Mutating an antibody against Perkinsus adenine phosphoribosyltransferase

The surface this antibody Fv covers on adenine phosphoribosyltransferase from Perkinsus is a patchwork of loops and helices. It takes in a loop with aromatic residues near the start of the chain, several leucines and an acidic C-terminal tail.

Target sequence: MNSLVSHPQLQRIARALPCVPFRGIDKFYDIQGLLSKPEIFQEAICLLEAKSRSLEPTAIVGIDARGFLLAAPIALRLGIPMVMARKAGKMPGCSHRSTYAKEYETGDSMEIQDGALNENDRVIIMDDLLATGGTMRAAASLVKEAGAKTVGYLCIVELDALKGRESLANLGGEVSCIVDQAVLDSLED

Starting heavy and light chains: VH: QVQLVQSGAEVKKPGSSVKVSCKASGGSFRNHVVHWVRQAPGQGLEWMGGILPISGSIDYNQRFKGRVTITADESTSTAYMELSSLRSEDTAVYYCARDLLAITSLYSPAYWGQGTLVTVSS VL: DIVMTQTPLSLSVTPGQPASISCRSSQSLLNDDMLENLHWYLQKPGQSPQLLIYFGSFRASGVPDRFSGSGSGTDFTLKISRVEAEDVGVYYCMQSLESPFTFGQGTKLEIK

The two are predicted to dock like this:
């Protein structure tokens, strides 16, 4: 049991995550709820920045598209490059300088620009949500193929029941998320 | 340990309405979808709809064509399902179930109430 | 509506033997997060349904490891490696990809 579950800052961030559903209960979580509340968004960014600094990164890889919204401000605050891990368009490997798209088939093709990372880089991978860990594993594979080292995986929300943290455990790097199911379960009215 | 306790069995006449309650304890109420599922005697399970209490967002199975109304009261941690214009075919056990995951669009009804038998007969 | 078809509808098993139940959906249950939106429930006689397996293969808390789920897309399987007397009841698959959420017809498991 983590006594930080009821921490007021985590409660505020978690309360900002729900949004108006698009069709009934069909879409419940949306980072837009956080983005629409600048003070709470600032708090989330500050937490991720502090954790990022502790890992001494040289670059931040943001995962398409919602990970870009976290990675860009944090990379800017740290004074280090941001690298986009983009989903290949509709066709793997078909229109740009990707060297990795065909090799990372987890149901999505993913790519980073050649030369964006090198063997001296210490990389944090960011996304808004850690579910099964599939997209973070794909990004970590691209980082490794570029010769760089993944030192961390950061997210806003972790869905513990889907075992994403466990699926990343053998790849090296620290997994850190602001909100997990324990925090969500503890929300007060 | 999440618990859902439902209101007691009811006998109703055709054309009337029934309102079943589902009180949650032992975990978060407002942040998980509460689903309603029914089971006619000797039959399978039929999803009727669900509500997310924190937002009041509701989704109904269209087969009930506006006969079902689902609500939630956060102050008492209680969800309600009201079925109107009852027919003999509505005789069933009605279950509420709280979803596994908070604040997601990934649904898996996980914690089930004990069921409420509603019998519709003249 | 997504149609869920279970086979067999009835299964009689000697204690200690394996059992396997199939569920087929009328369309793929894989979503954009690469999750299979397929769940398995057991309804023991006189009881409410209980969640066994969620999102294709994740075992619910308290469910013995003799239960496992597998499959992808439209074909899913629940396996019980060694059936015990407490496993009797009706097994349902359910999809949560699209509203209305729908269940299979059920598979009744009995002990020989």
């Amino acid at each position: 049991m983590n006594s930080l579950v009821s921490h007021p800052q985590l409660q505020r961030i978690a309360r900002a995550l729900p949004c108006v559903p698009f069709r009934g209960i069909d879409k419940f979580y949306d980072i837009q709820g956080l983005l629409s509340k600048p003070e709470i968004f600032q708090e989330a960014i500050c937490l991720l920045e502090a954790k990022s600094r502790s890992l001494e990164p040289t670059a931040i890889v943001g995962i398409d598209a919602r990970g870009f919204l976290l990675a860009a401000p944090i990379a800017l605050r740290l004074g280090i490059p941001m690298v986009m891990a983009r989903k290949a368009g509709k066709m793997p490997g078909c229109s740009h300088r990707s060297t990795y798209a065909k090799e990372y088939e987890t149901g999505d093709s993913m790519e980073i620009q050649d030369g964006a990372l090198n063997e001296n880089d210490r990389v944090i991978i960011m996304d808004d949500l850690l579910a099964t860990g599939g997209t973070m594993r794909a990004a970590a594979s691209l980082v490794k193929e570029a010769g760089a080292k993944t030192v961390g995986y950061l997210c806003i929300v972790e869905l513990d029941a889907l075992k994403g943290r466990e699926s990343l455990a053998n790849l090296g790097g620290e997994v850190s998320c602001i909100v997990d199911q324990a925090v969500l379960d503890s929300l007060e009215d | 340990q999440v618990q859902l306790v439902q209101s007691g069995a009811e006998v109703k006449k055709p054309g009337s309405s029934v309102k079943v309650s589902c009180k949650a304890s032992g975990g978060s109420f407002r942040n998980h979808v509460v689903h309603w599922v029914r089971q006619a005697p000797g039959q399978g399970l039929e999803w009727m709809g669900g509500i997310l209490p924190i937002s009041g967002s509701i989704d109904y199975n269209q087969r009930f064509k506006g006969r079902v109304t689902i609500t939630a009261d956060e102050s008492t941690s209680t969800a309600y399902m009201e079925l109107s214009s009852l027919r003999s075919e509505d005789t069933a056990v009605y279950y509420c179930a709280r979803d596994l995951l908070a604040i997601t669009s990934l649904y898996s009804p996980a914690y089930w109430g004990q069921g409420t038998l509603v019998t519709v007969s003249s | 509506d997504i149609v869920m078809t279970q086979t067999p509808l009835s299964l009689s098993v000697t204690p200690g033997q394996p059992a396997s139940i199939s569920c087929r959906s009328s369309q793929s249950l894989l979503n954009d997060d690469m999750l299979e939106n397929l769940h398995w429930y057991l309804q023991k006689p006189g009881q409410s349904p209980q969640l066994l397996i969620y999102f294709g293969s994740f075992r619910a808390s308290g469910v013995p490891d003799r239960f496992s789920g597998s499959g992808s897309g439209t074909d899913f399987t629940l396996k019980i490696s060694r059936v015990e007397a407490e496993d009797v009841g009706v097994y349902y698959c359910m999809q949560s990809l699209e509203s209305p959420f729908t269940f299979g017809q059920g598979t009744k498991l009995e002990i020989k």

All structures and outcomes here come from a model that predicts structure, and none has been tested experimentally. Numbering is sequential along each chain. Antibody residues are marked heavy or light, and all others belong to the target. Each round makes one mutation in the reference, the best design so far.

What happens with D to I at position 59 of the heavy chain? The calculation favors it, and it becomes the reference. The aspartate in CDR-H2 only grazes G24 and I25, whereas isoleucine rests against F22. A nonpolar side chain probably suits this aromatic neighbor better, and the design comes out ahead despite losing the hydrogen bond from heavy H32 to D185.

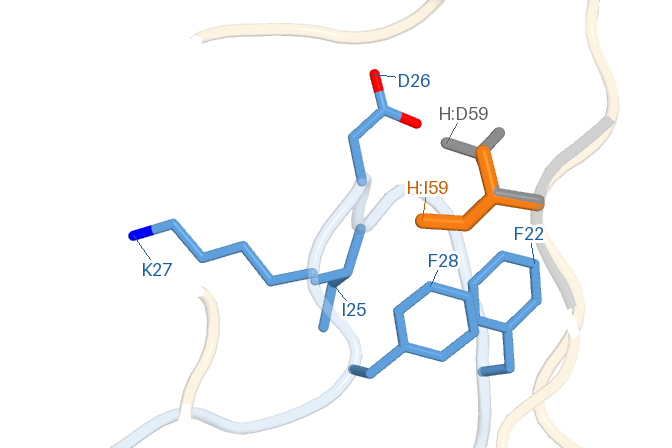
Heavy D to I at position 59 beside target F22, I25, D26, K27 and F28, with the old side chain gray, the new one orange and the target blue. Only one of the repeated predictions is pictured each time, with dashes for its possible hydrogen bonds; the text goes by what most predictions agree on, which may be fewer bonds.

How does F to Y at light position 55 fare? It ranks about level, so the reference stays. Phenylalanine in CDR-L2 lies against L162, which tyrosine hardly reaches. New contacts elsewhere, including heavy L106 with L159, may offset the looser fit and a lost hydrogen bond from heavy S105 to the F28 backbone.

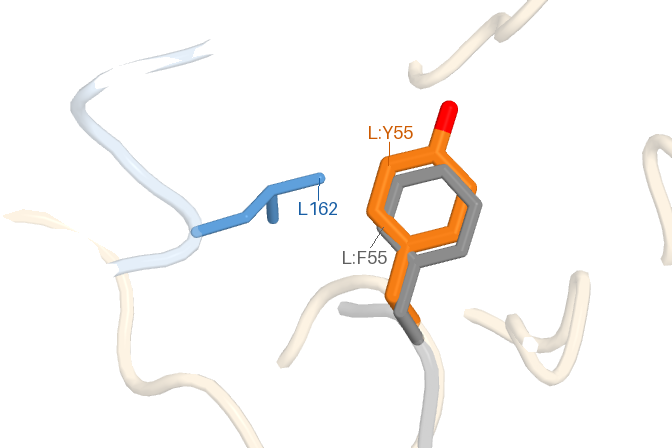
Light F to Y at position 55, with target L162.

What about I to E at heavy position 59? This is disfavored by the calculation, and isoleucine is kept. Glutamate still meets F22 and adds R23, but heavy S105 loses its bond to the F28 backbone. Both acidic residues trail isoleucine here, suggesting that nonpolar character matters more than reach.

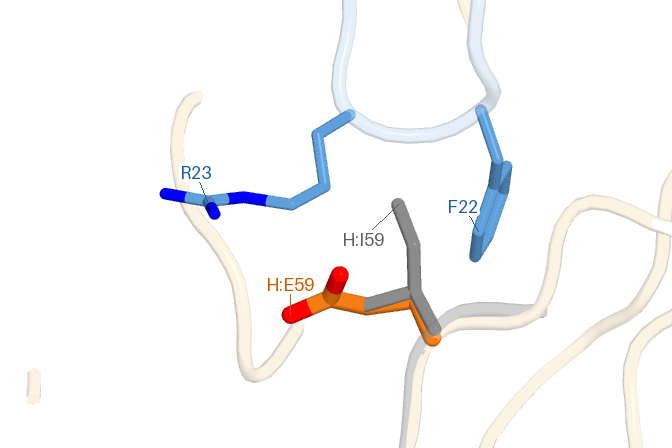
Heavy I to E at position 59, with target F22 and R23.

Where does D to I at light position 33 rank? The calculation has no clear preference, so aspartate remains. This CDR-L1 residue trades a salt bridge with R66 for nonpolar contact with L129, while heavy-chain hydrogen bonds are both gained and lost. The exchanges appear to cancel.

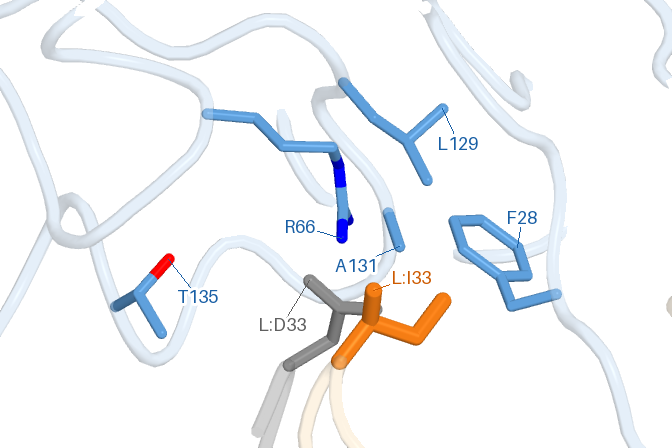
Light D to I at position 33, among target F28, R66, L129, A131 and T135.

What comes of L to V at light position 35? It is favored by the calculation and carried forward. Leucine in CDR-L1 presses against A131, T132 and L162, while the shorter valine merely brushes the first two. Elsewhere, heavy L106 gains contact with L159 and heavy S105 loses its bond to the F28 backbone. Less bulk may let neighboring loops settle, though the contacts do not clearly explain the gain.

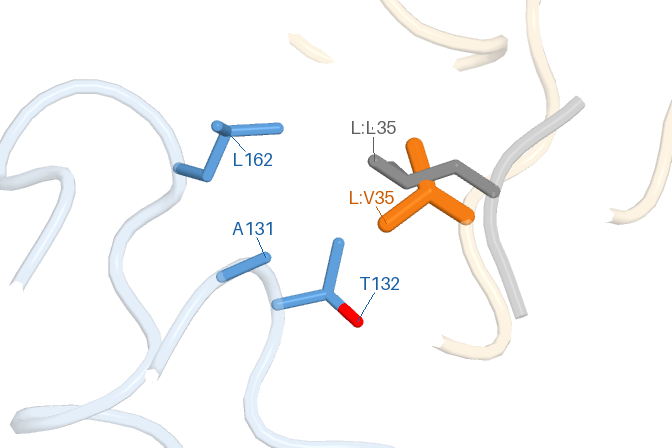
Light L to V at position 35, with target A131, T132 and L162.

How does A to P at heavy position 102 compare? The result is essentially a tie, and alanine stays. Proline keeps this CDR-H3 residue's contact with L184 and adds Q181, and the backbone of light D32 gains a hydrogen bond to K87. The rigid ring seems to fit without bringing an advantage.

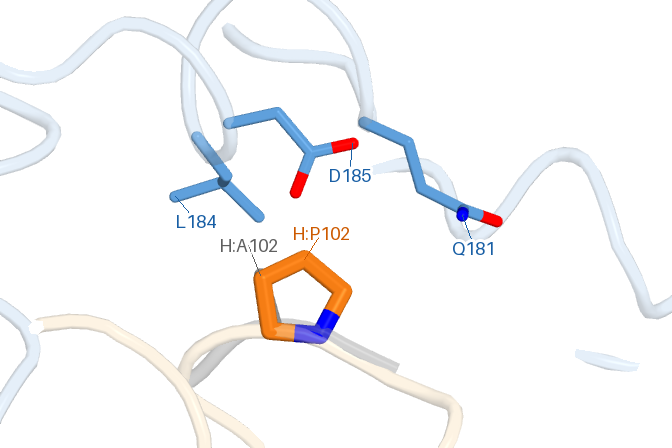
Heavy A to P at position 102, with target Q181, L184 and D185.

And I to L at heavy position 54? Neither favored nor disfavored, it leaves the reference in place. Isoleucine in CDR-H2 sits against P18 and L187, whereas leucine only skims R15 and P18. Close packing from this position therefore looks dispensable.

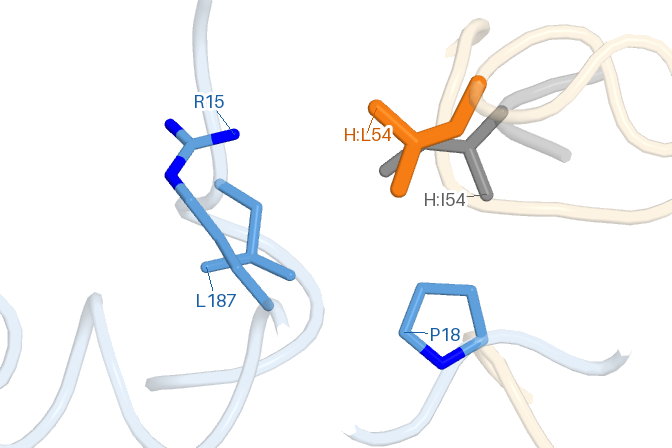
Heavy I to L at position 54, with target R15, P18 and L187.

What does I to G at heavy position 103 do? The calculation favors glycine, which joins the reference. Isoleucine in CDR-H3 contacts L17, P18 and L184. Glycine gives up that packing and forms a hydrogen bond to Y29 through its backbone. Heavy N31 also gains two hydrogen bonds to Y29, and heavy R30 comes against L187. Removing the side chain plausibly makes room for the target tyrosine to engage both heavy-chain loops.

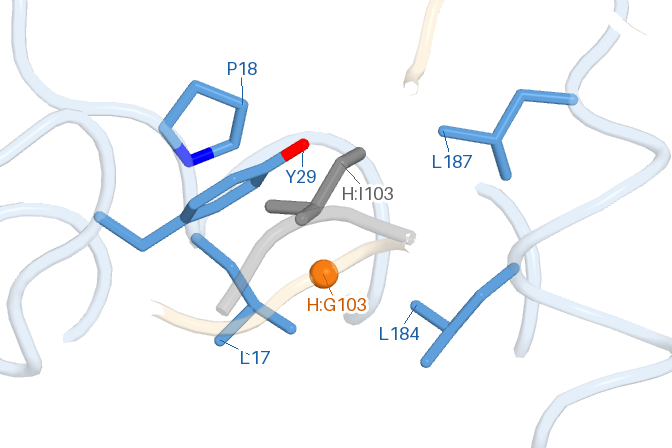
Heavy I to G at position 103, among target L17, P18, Y29, L184 and L187.

What follows from N to R at heavy position 31? It is strongly disfavored by the calculation and is dropped. Asparagine in CDR-H1 makes hydrogen bonds to Y29 and the backbone of L184. Arginine keeps the contact with L187 but loses these bonds and brings its positive charge near R15. The antibody shifts, and heavy S28 and heavy R30 lose contacts with the target's tail. Broken bonds and charge repulsion probably both contribute.

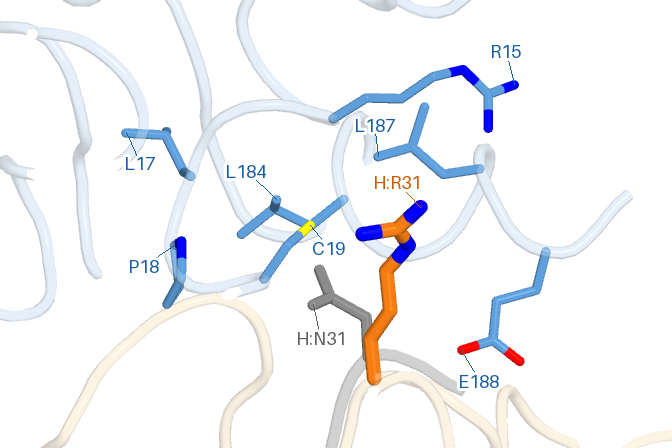
Heavy N to R at position 31, with target residues including R15, L184 and L187.

How does S to P at heavy position 28 turn out? The calculation rates the two about equally, so serine is retained. Either residue lies against D185, which suggests that this CDR-H1 contact does not depend on the serine hydroxyl.

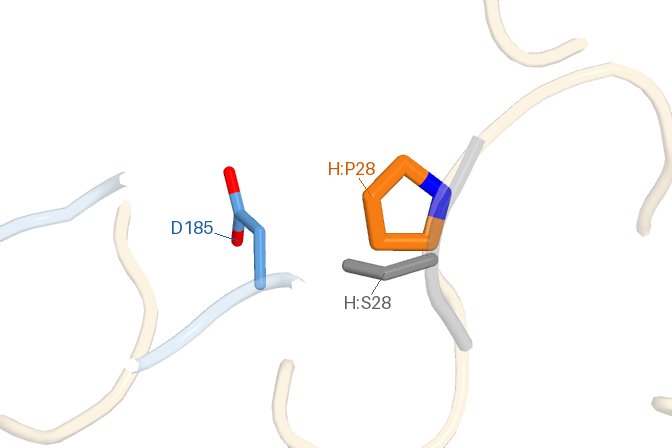
Heavy S to P at position 28, with target D185.

What is the effect of G to L at heavy position 103? The calculation disfavors it, and glycine stays. Leucine reaches P18, Y29, L184 and L187 but forfeits the backbone hydrogen bond to Y29. Heavy N31 and heavy S105 each lose a bond to that tyrosine too. The added nonpolar contact apparently fails to make up for the disturbed polar network.

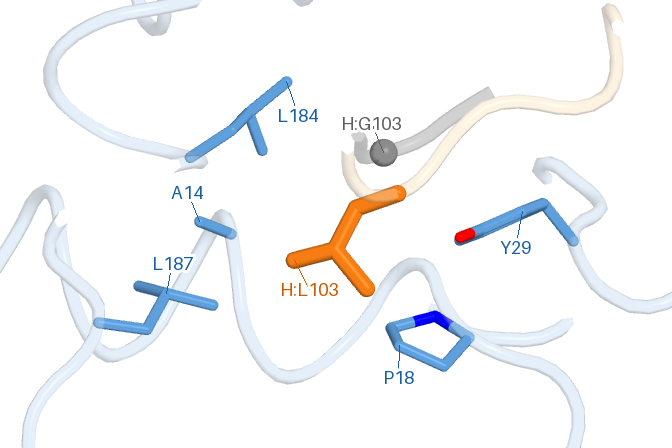
Heavy G to L at position 103, among target A14, P18, Y29, L184 and L187.

What about G to R at heavy position 103? Arginine is disfavored as well, leaving the reference unchanged. It preserves the backbone bond to Y29 and touches L187, but the antibody moves. Heavy S28 leaves D185 and heavy R30 loses its bond to the L187 backbone, although heavy N31 finds new bonds to the tail. The long side chain may fit only by displacing the antibody.

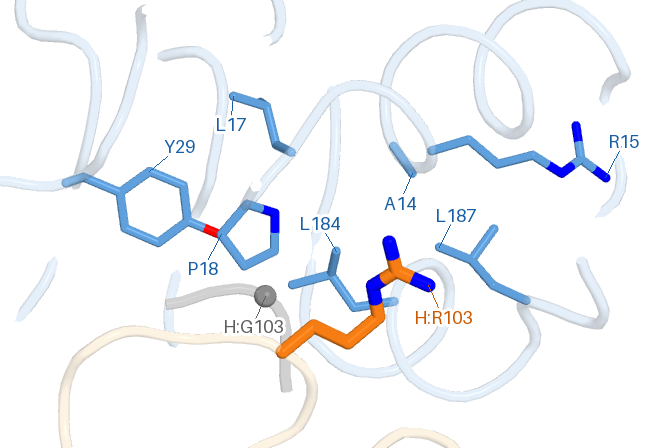
Heavy G to R at position 103, with target residues including R15, P18, Y29 and L187.

How does G to V at heavy position 56 fare? It makes little difference to the calculation and is not kept. Both residues make only glancing contact from CDR-H2 to P21. Heavy I54 gains contact with P18, without evident benefit.

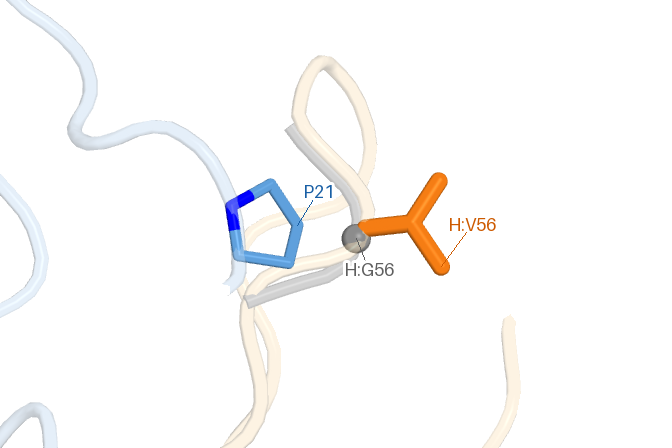
Heavy G to V at position 56, with target P21.

Where does G to M at heavy position 103 rank? Disfavored by the calculation, it is set aside. Methionine lies against P18, Y29, L184 and L187 and retains the backbone bond to Y29. However, heavy N31 loses a bond to Y29, and heavy S28 and heavy R30 lose packing with the tail. Keeping one backbone bond is evidently not enough, and even a flexible side chain seems to unsettle CDR-H1.

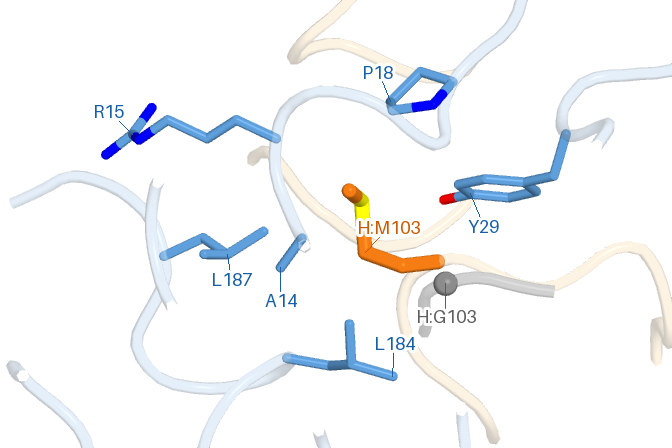
Heavy G to M at position 103, with target residues including P18, Y29, L184 and L187.

What happens with L to T at heavy position 52? The outcome is about even, and leucine remains. Leucine in CDR-H2 spans P18, F28 and Y29, while threonine meets only Y29, and two hydrogen bonds from CDR-H3 to that tyrosine disappear. New contacts may compensate, including a bond from heavy S55 to the C19 backbone.

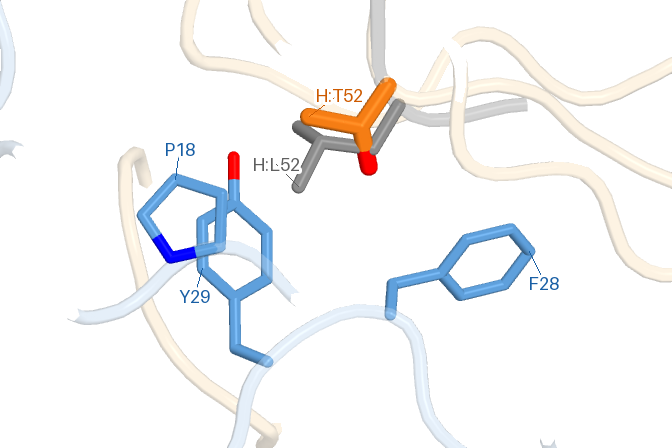
Heavy L to T at position 52, with target P18, F28 and Y29.

Which design ranks best overall? It combines D to I at heavy position 59, L to V at light position 35 and I to G at heavy position 103. The calculation favors it over the start by a wide margin and predicts its interface with confidence.

Its sequences are: VH: QVQLVQSGAEVKKPGSSVKVSCKASGGSFRNHVVHWVRQAPGQGLEWMGGILPISGSIIYNQRFKGRVTITADESTSTAYMELSSLRSEDTAVYYCARDLLAGTSLYSPAYWGQGTLVTVSS VL: DIVMTQTPLSLSVTPGQPASISCRSSQSLLNDDMVENLHWYLQKPGQSPQLLIYFGSFRASGVPDRFSGSGSGTDFTLKISRVEAEDVGVYYCMQSLESPFTFGQGTKLEIK

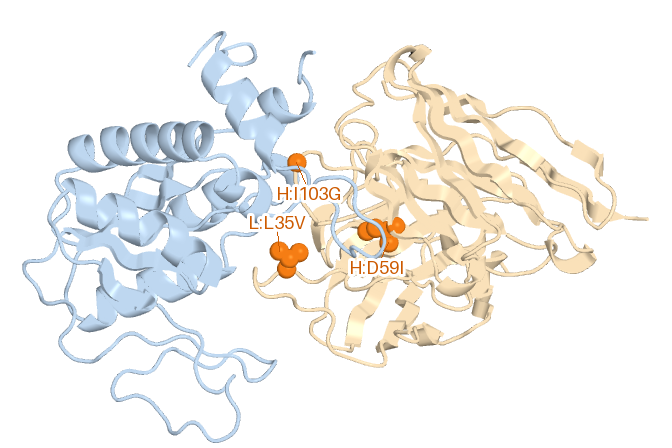
The whole final complex, with the target pale blue, the antibody pale orange and side chains that differ from the start as orange spheres.

What does this target want from a binder? The predictions favor hydrogen bonds around Y29, supplied by asparagine at heavy 31, glycine at heavy 103 and serine at heavy 105. Beside them they favor nonpolar isoleucine at heavy 59, which in the final model lies along D26, K27 and F28, and on the light chain they prefer valine to leucine at position 35. Light Y54, light F55 and light F58 cover L162 with aromatic rings. Modelled salt bridges join heavy R30 to D189, light D32 to K87 and light D33 to R66, though the last can be traded for nonpolar contact.

The substitutions tried at heavy 28, 52, 54, 56 and 102 and at light 55 change little. The predictions argue against acidic residues at heavy 59, bulky side chains at heavy 103 even when they add contacts, and above all arginine at heavy 31, close to the target's R15.